# Shaping a minibinder for a Brevundimonas tellurite resistance protein

An arginine flanked by leucines, a proline and a methionine marks the binding site on this tellurite resistance protein from Brevundimonas. It presents a positive charge amid nonpolar side chains, and an 87-residue minibinder lies across both.

Target sequence: METEETAAVALTSDETANVEPHDDADSAEPAVEEASEEVAAAATDMPADPGPLEGLRAAVIAGCEGLNQTCQGVDADFIRGQLQDLRMRVASVRPAELTPRTGLGGLFDSHKKRLTRFRHHVTDLAPSISTAAVKLRDAAAGLGRRNGALNEQHQGLLTAITELDEALMAFPERADAVRDGGLKHLPLTRMIQNVDARLAETAGQVAEAAMGWRDDLLKALGADGKKLTPLRRVNPDQGALNQACEALLSVIDRAEAGMTAAKARRDEVMARLDRTLAAARGDEAV

Starting binder: MLTKKEIKKIIKDLLGLEEDEKNVKLNKTEKKLVIKAVIMKILKKLGKVSPDQKKFIKELVKMIMDLSEAEIYDVDELAEEIFEQFQ

Backbone model:
Amino acid sequence: METEETAAVALTSDETANVEPHDDADSAEPAVEEASEEVAAAATDMPADPGPLEGLRAAVIAGCEGLNQTCQGVDADFIRGQLQDLRMRVASVRPAELTPRTGLGGLFDSHKKRLTRFRHHVTDLAPSISTAAVKLRDAAAGLGRRNGALNEQHQGLLTAITELDEALMAFPERADAVRDGGLKHLPLTRMIQNVDARLAETAGQVAEAAMGWRDDLLKALGADGKKLTPLRRVNPDQGALNQACEALLSVIDRAEAGMTAAKARRDEVMARLDRTLAAARGDEAV
Amino acid sequence: MLTKKEIKKIIKDLLGLEEDEKNVKLNKTEKKLVIKAVIMKILKKLGKVSPDQKKFIKELVKMIMDLSEAEIYDVDELAEEIFEQFQ
Repeated sequence: METEETAAVALTSDETANVEPHDDADSAEPAVEEASEEVAAAATDMPADPGPLEGLRAAVIAGCEGLNQTCQGVDADFIRGQLQDLRMRVASVRPAELTPRTGLGGLFDSHKKRLTRFRHHVTDLAPSISTAAVKLRDAAAGLGRRNGALNEQHQGLLTAITELDEALMAFPERADAVRDGGLKHLPLTRMIQNVDARLAETAGQVAEAAMGWRDDLLKALGADGKKLTPLRRVNPDQGALNQACEALLSVIDRAEAGMTAAKARRDEVMARLDRTLAAARGDEAV
Repeated sequence: MLTKKEIKKIIKDLLGLEEDEKNVKLNKTEKKLVIKAVIMKILKKLGKVSPDQKKFIKELVKMIMDLSEAEIYDVDELAEEIFEQFQ
């Protein structure tokens, strides 16, 4: 479990900080015109004190770096793996096995044996359903904690952008790639949070459905207490159990499809965050 | 004079939004920064940047901020609100 987070040397901001990374704004046709119009002002040799602006730019870049780092590590594949495991376990419960077979009516064991075996299987399976639900709820809680951390980092970045923007008022005609990159990070990070909130909600819903299914089956089989109900009093409704199994499998299938869509969306937004940060740093020289 | 379409493009470029991303969540401080940046870009394209415009910009930002307290914004509506302040 140790990830060496104290040894994780985040990209130090000093690799790009020695540079005026942009004389021109990237996207640039209007900004090039604006910059050339005001590059005549650069001929007046306004040696801005690079310390204050450089420090403010570094704070925005550090905020963006922190957001990108915190956004990483979400793995819809982990939740999807838990869903696949849960599906296999639910699919192993087959209430159709309770159906009477044609045969001698004196073979009392045929019905009683089927019910005994079915109840034992459900009872043996129940802890694994609880474990899967706990893992899904823990994943949802972890996503919630990350979104909370992202909220705090979001406020820190916003403060840094505000301070940089105020300092840039002395140069109102100059585009600044670092401020622009910071502004772009805000909605992109929120898109990640929205995806992760939906993942967390879905994981929680499946966990709740799985626990309800587990409890309903145990109750129907007289296995929800400390003592098993004698089998002669246990008369489960096979149709209802079948519907319950199919309903949970359907919930799981919809959740799994949602995880696939969420991963694709998340990968797209993360790529945009990475490109935005690289542009703000001036790292993409070609 | 800039069109609503041009103002919309400025907003989307500032926020890094794709063409199919029509809504954005902005808190009050974020909205103020975005509106200010859009107004500055409009004034630049109209050739009206001057030192005495800080008060004008501040008043425009305030007027647009007072139109809505919502946190989720349709980018088309935001562009229209800004466009109307320049008519």

All structures and binding effects here are model predictions, so experiments might show something different.

That arginine, target R190, meets binder K25 and E30. To one side, the binder's E18 and E21 reach target R272. To the other, its second helix runs past target L158, D165 and M169.

## Around the target's arginines

Can a variant with E21->Q and K25->D out-bind the starting design? No, it is predicted to fall short. Binder E21 forms salt bridges with target R265 and R272, whereas neutral glutamine only grazes target M191. Binder K25 lies against target R190 and makes a backbone hydrogen bond to it, but aspartate hardly reaches it, despite the complementary charge. The binder shifts and finds contacts with target M169 and E166, apparently too little compensation.

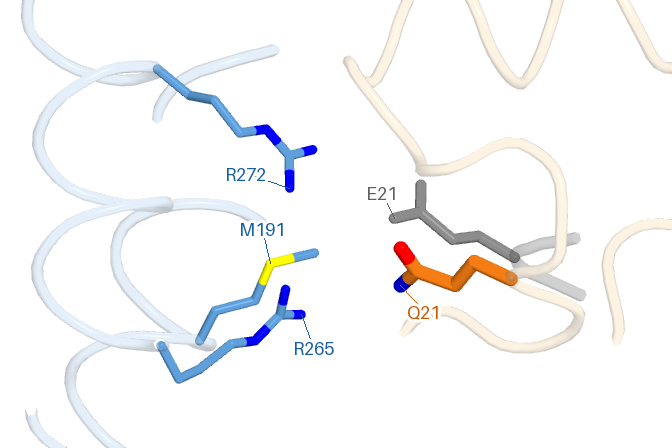
E21->Q, with the old side chain in gray, the new one in orange, and target M191, R265 and R272 in blue. Dashes in these pictures mark polar contacts in a single prediction; some don't hold up in repeat predictions, and the text doesn't count them.

Do E30->S and K44->M give better affinity than the starting design has? No, predicted affinity is poorer. Binder E30 pairs with target R190, hydrogen-bonds to H154 and rests on L158 and L186. In the shifted pose, the short serine merely brushes those leucines. Binder position 44 has little contact either way, so losing the glutamate is the likelier cause.

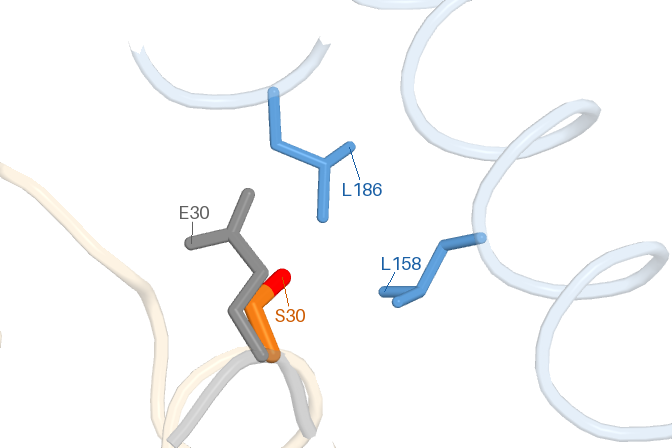
E30->S beside target L158 and L186, with the old binder laid onto the new pose.

## Along the binder's helices

Do K36->R and M40->I loosen the binder's hold? No, the modelled hold becomes firmer, making this the best design so far. Binder K36 has a salt bridge to target D165. As the pose adjusts, arginine bridges both D165 and E166 while still lying against target M169. Its broad charged group plausibly suits adjacent acids, though binder I40, lightly touching target M169 and P172, may share the credit.

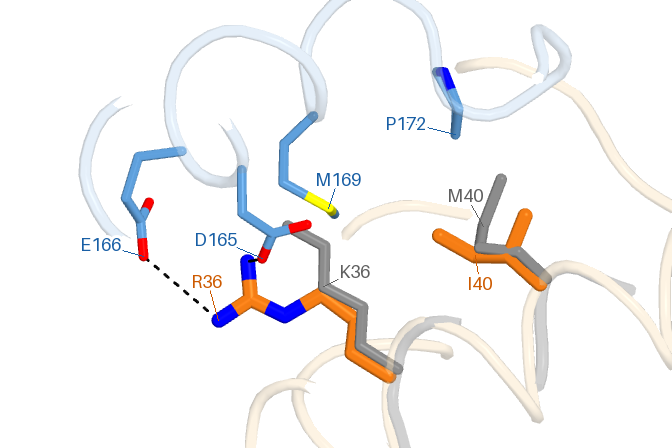
K36->R and M40->I with target D165, E166, M169 and P172.

What do K9->V and D13->Y do to the strength of the complex? They weaken it greatly in the prediction. Binder K9 has no steady target contact, and D13 only skims target K184. The variant cannot be placed reliably, so its contacts are unknown, and the sparse old ones do not explain so large a loss.

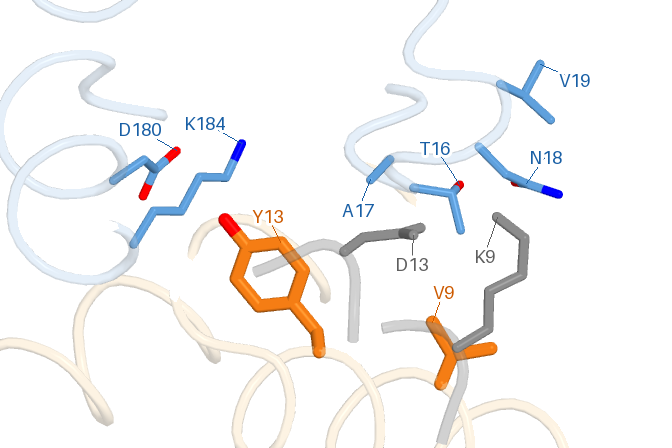
K9->V and D13->Y laid onto the earlier pose, with target residues including D180 and K184.

Where does a variant with T29->I and M63->K belong: stronger binder, weaker binder or no change? It is a predicted stronger binder, and both changes carry forward. Threonine and isoleucine each rest against target L158, where a fully nonpolar side chain may fit better. Binder position 63 has no lasting contact before or after. The pose also moves, bringing binder L14 against target D180 and drawing E21 off target M191, so the source of the gain is uncertain.

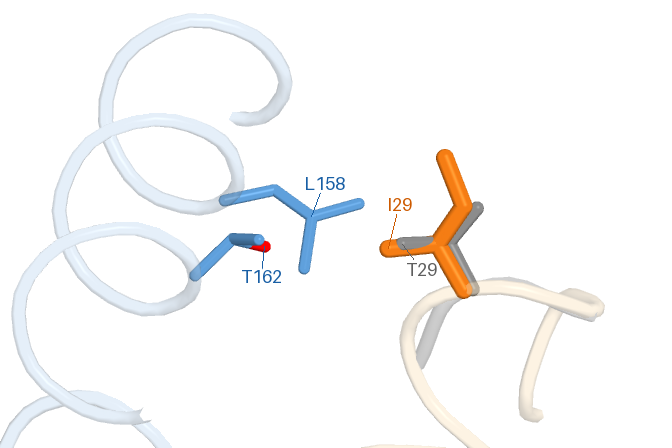
T29->I beside target L158 and T162.

Can the K44->M and P51->F variant out-bind the best design so far? No, the prediction is a tie, and neither change is kept. Binder F51 settles against target A170, F171 and P172, where proline made only glancing contact. However, M44 trades lysine's hydrogen bond to the target E173 backbone for packing against A175, and binder V49 leaves target P172 and E173. Gains and losses may cancel.

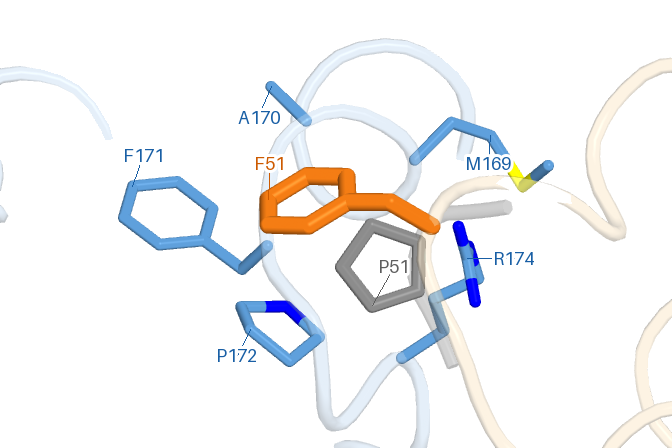
P51->F with target M169, A170, F171, P172 and R174.

Do L15->Q and K41->E improve affinity? No, computed affinity is far poorer. Binder L15 sits against target P187, a nonpolar contact that glutamine mostly gives up. Reversing the charge at binder position 41 removes a salt bridge to target D180, and binder L14 comes away from target D180 and L183 as the pose shifts. Either change could be responsible.

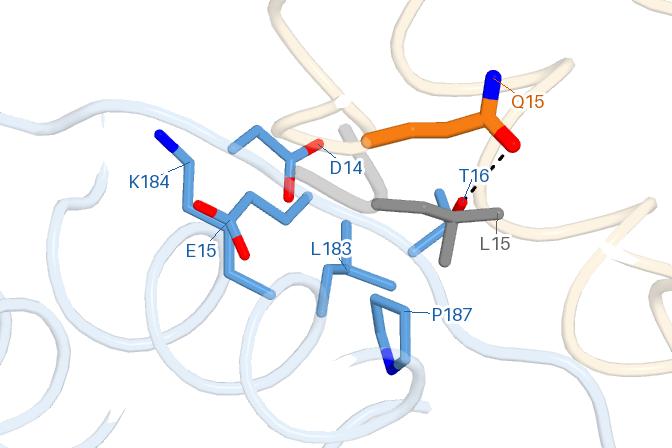
L15->Q with target residues including L183, K184 and P187.

## The binder's first helix, loop and strand

Do E18->L and K25->H reduce how well the binder holds on? No, the predicted hold is about the same, and the best design so far stands. Binder L18 replaces the salt bridge to target R272 with packing against it. H25 no longer packs against target R190 but retains the backbone hydrogen bond. Both arginines stay engaged, which may explain the tolerance.

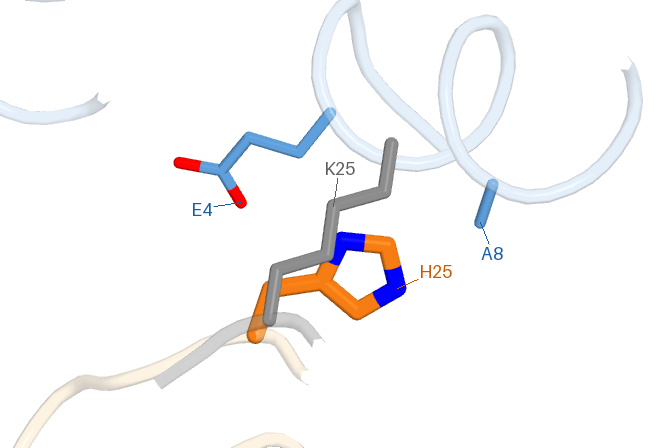
K25->H with target E4 and A8, the old binder laid onto the new pose.

What happens to the strength of the complex with G16->D and E18->F? It is predicted to drop sharply. Beforehand, binder G16 makes a backbone hydrogen bond to target R272, and E18 adds a salt bridge. Afterward, no trustworthy pose emerges. Glycine allows backbone shapes that other residues resist, and position 18 has just tolerated leucine, so suspicion falls on G16->D, though the bulky phenylalanine cannot be cleared.

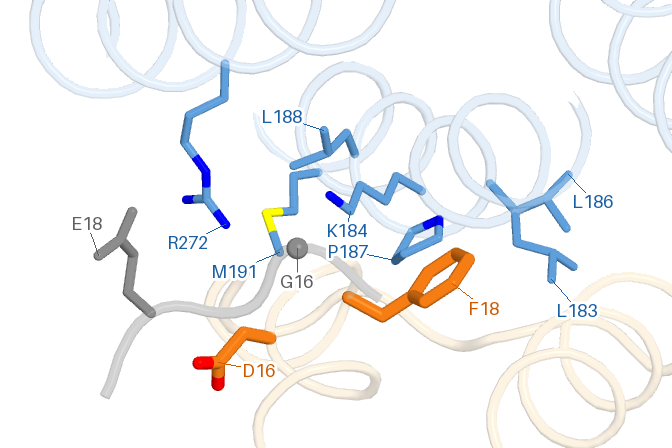
G16->D and E18->F laid onto the earlier pose, with target residues including P187, L188, M191 and R272.

Do L15->Y and E21->W make a stronger binder, a weaker one or no difference? They make a much weaker one, by prediction. Tyrosine still lies against target P187, but tryptophan loses the salt bridges to target R265 and R272 and finds no steady partner. Binder G16 and E18 also lose their bonds to R272. The shifted binder brings V24 against target P187 and R190, seemingly a poor exchange for that polar network.

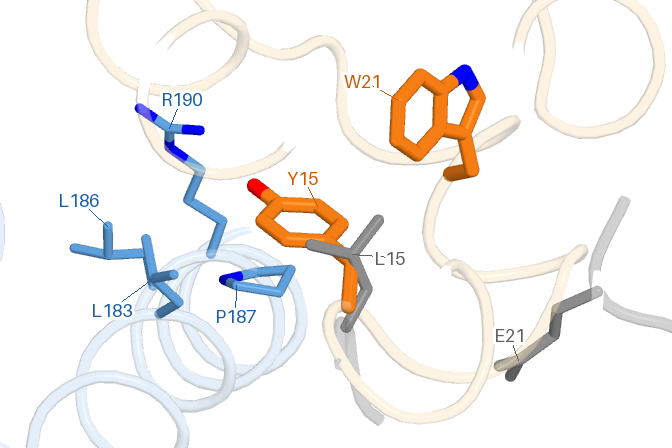
L15->Y and E21->W with target L183, L186, P187 and R190.

Can a variant with L14->Q and L15->Q out-bind the best design so far? No, its modelled binding falls short. The two binder leucines cover target D180, L183 and P187. Q14 gains a hydrogen bond to D180, but Q15 scarcely meets P187, and the shift costs binder R36 its bridge to target E166. Two polar side chains probably suit this partly nonpolar surface less well.

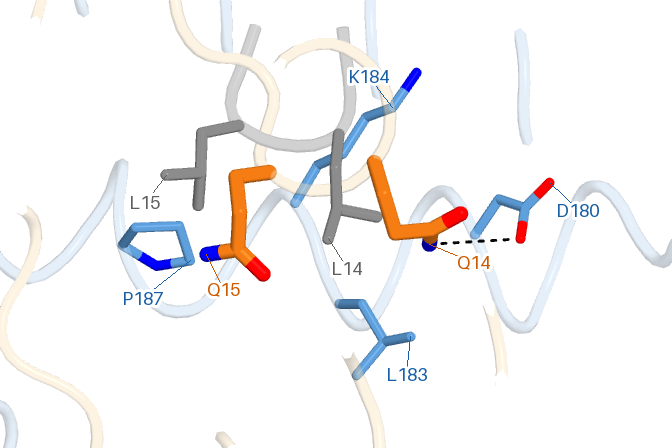
L14->Q and L15->Q with target D180, L183, K184 and P187.

Do I11->L and L14->V give this binder better affinity? Yes, expected affinity improves, and both changes are kept. Binder position 11 has no steady target contact in either form, and the smaller V14 gives up leucine's packing against target D180 and L183. Binder L15 also eases off target P187. Meanwhile, binder D13 gains a salt bridge to target K184, and E18 lies against target R272. The benefit may therefore be indirect, coming from how neighbouring residues settle.

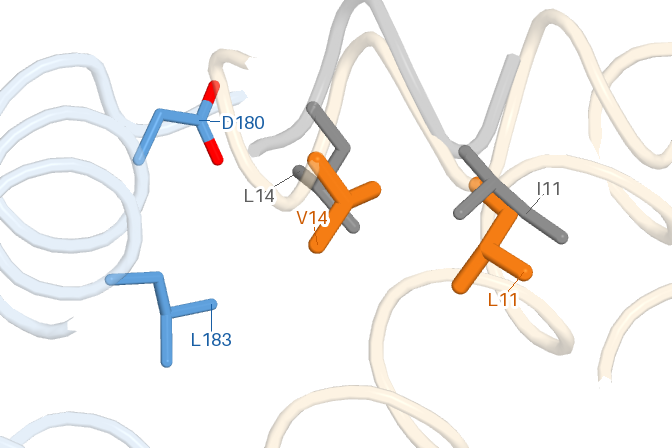
I11->L and L14->V with target D180 and L183.

## The target's L158 and the flanks of the site

Do I29->T and V49->I weaken the binder's grip? No, the computed grip is essentially unaffected, and the variant is set aside. Threonine still meets target L158, and I49 covers target P172 and E173 as valine does, although binder K41 loses its bridge to target D180. The tie cautions against crediting I29 alone for the earlier gain.

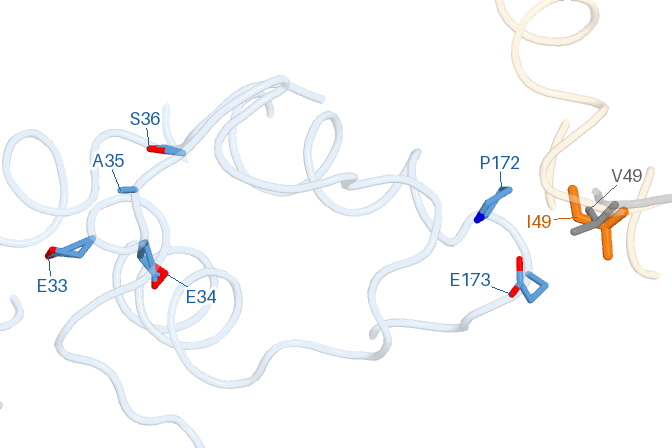
V49->I with target residues including P172 and E173.

What do E21->D and I29->T do to the strength of the complex? They are predicted to weaken it. Binder T29 keeps the contact with target L158. D21 still bridges target R265 and R272, but the shorter side chain no longer rests on target M191, and the pose shifts. Since I29->T also appears in a tie, glutamate's extra reach is the likelier difference, though neither change is tested alone.

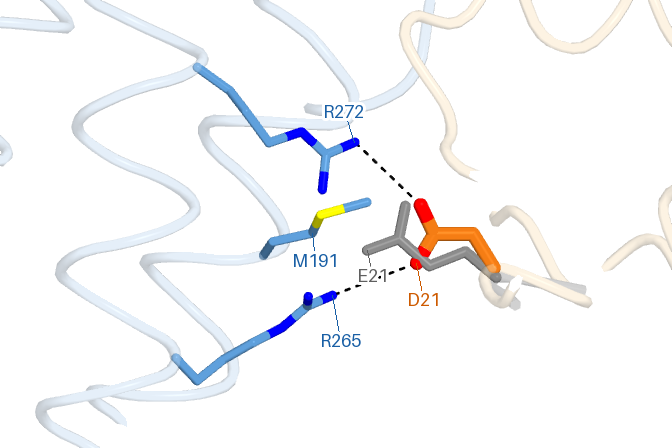
E21->D with target M191, R265 and R272.

## The whole interface

The best design overall carries I11->L, L14->V, T29->I, K36->R, M40->I and M63->K. It is predicted to bind far better than the starting design, with a confidently modelled interface.

Final binder: MLTKKEIKKILKDVLGLEEDEKNVKLNKIEKKLVIRAVIIKILKKLGKVSPDQKKFIKELVKKIMDLSEAEIYDVDELAEEIFEQFQ

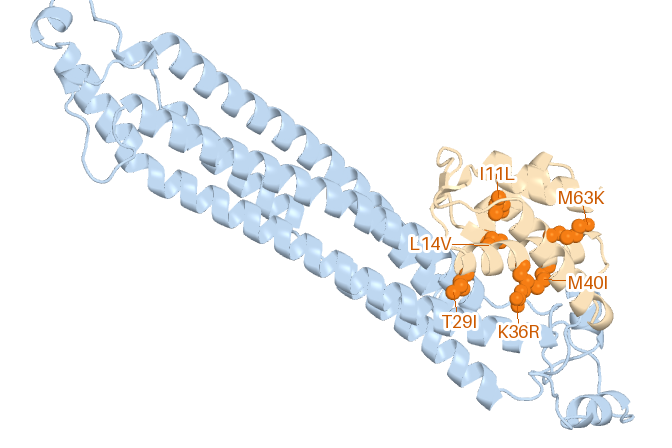
The final complex, with the target in pale blue, the binder in pale orange and the changed side chains as orange spheres.

The predictions favor a binder that matches the target's charged patches. Acids at binder positions 13, 21 and 30 meet target K184, the R265 and R272 pair, and R190 respectively, with glutamate's length apparently useful at 21. Binder R36 answers target D165 and E166, and K41 answers D180. Between these, nonpolar binder I29 and L33 cover target L158, I161 and L183, although threonine can serve at 29. Backbone hydrogen bonds from binder positions 16 and 25 engage target R272 and R190.

Because the changes come in pairs, advice on single positions remains an inference. On the binder, the predictions favor keeping glycine at 16, a modest nonpolar side chain at 14 and leucine at 15. They disfavor removing the acids at 13, 21 or 30, placing acids at 25 or 41, and making positions 14 and 15 polar.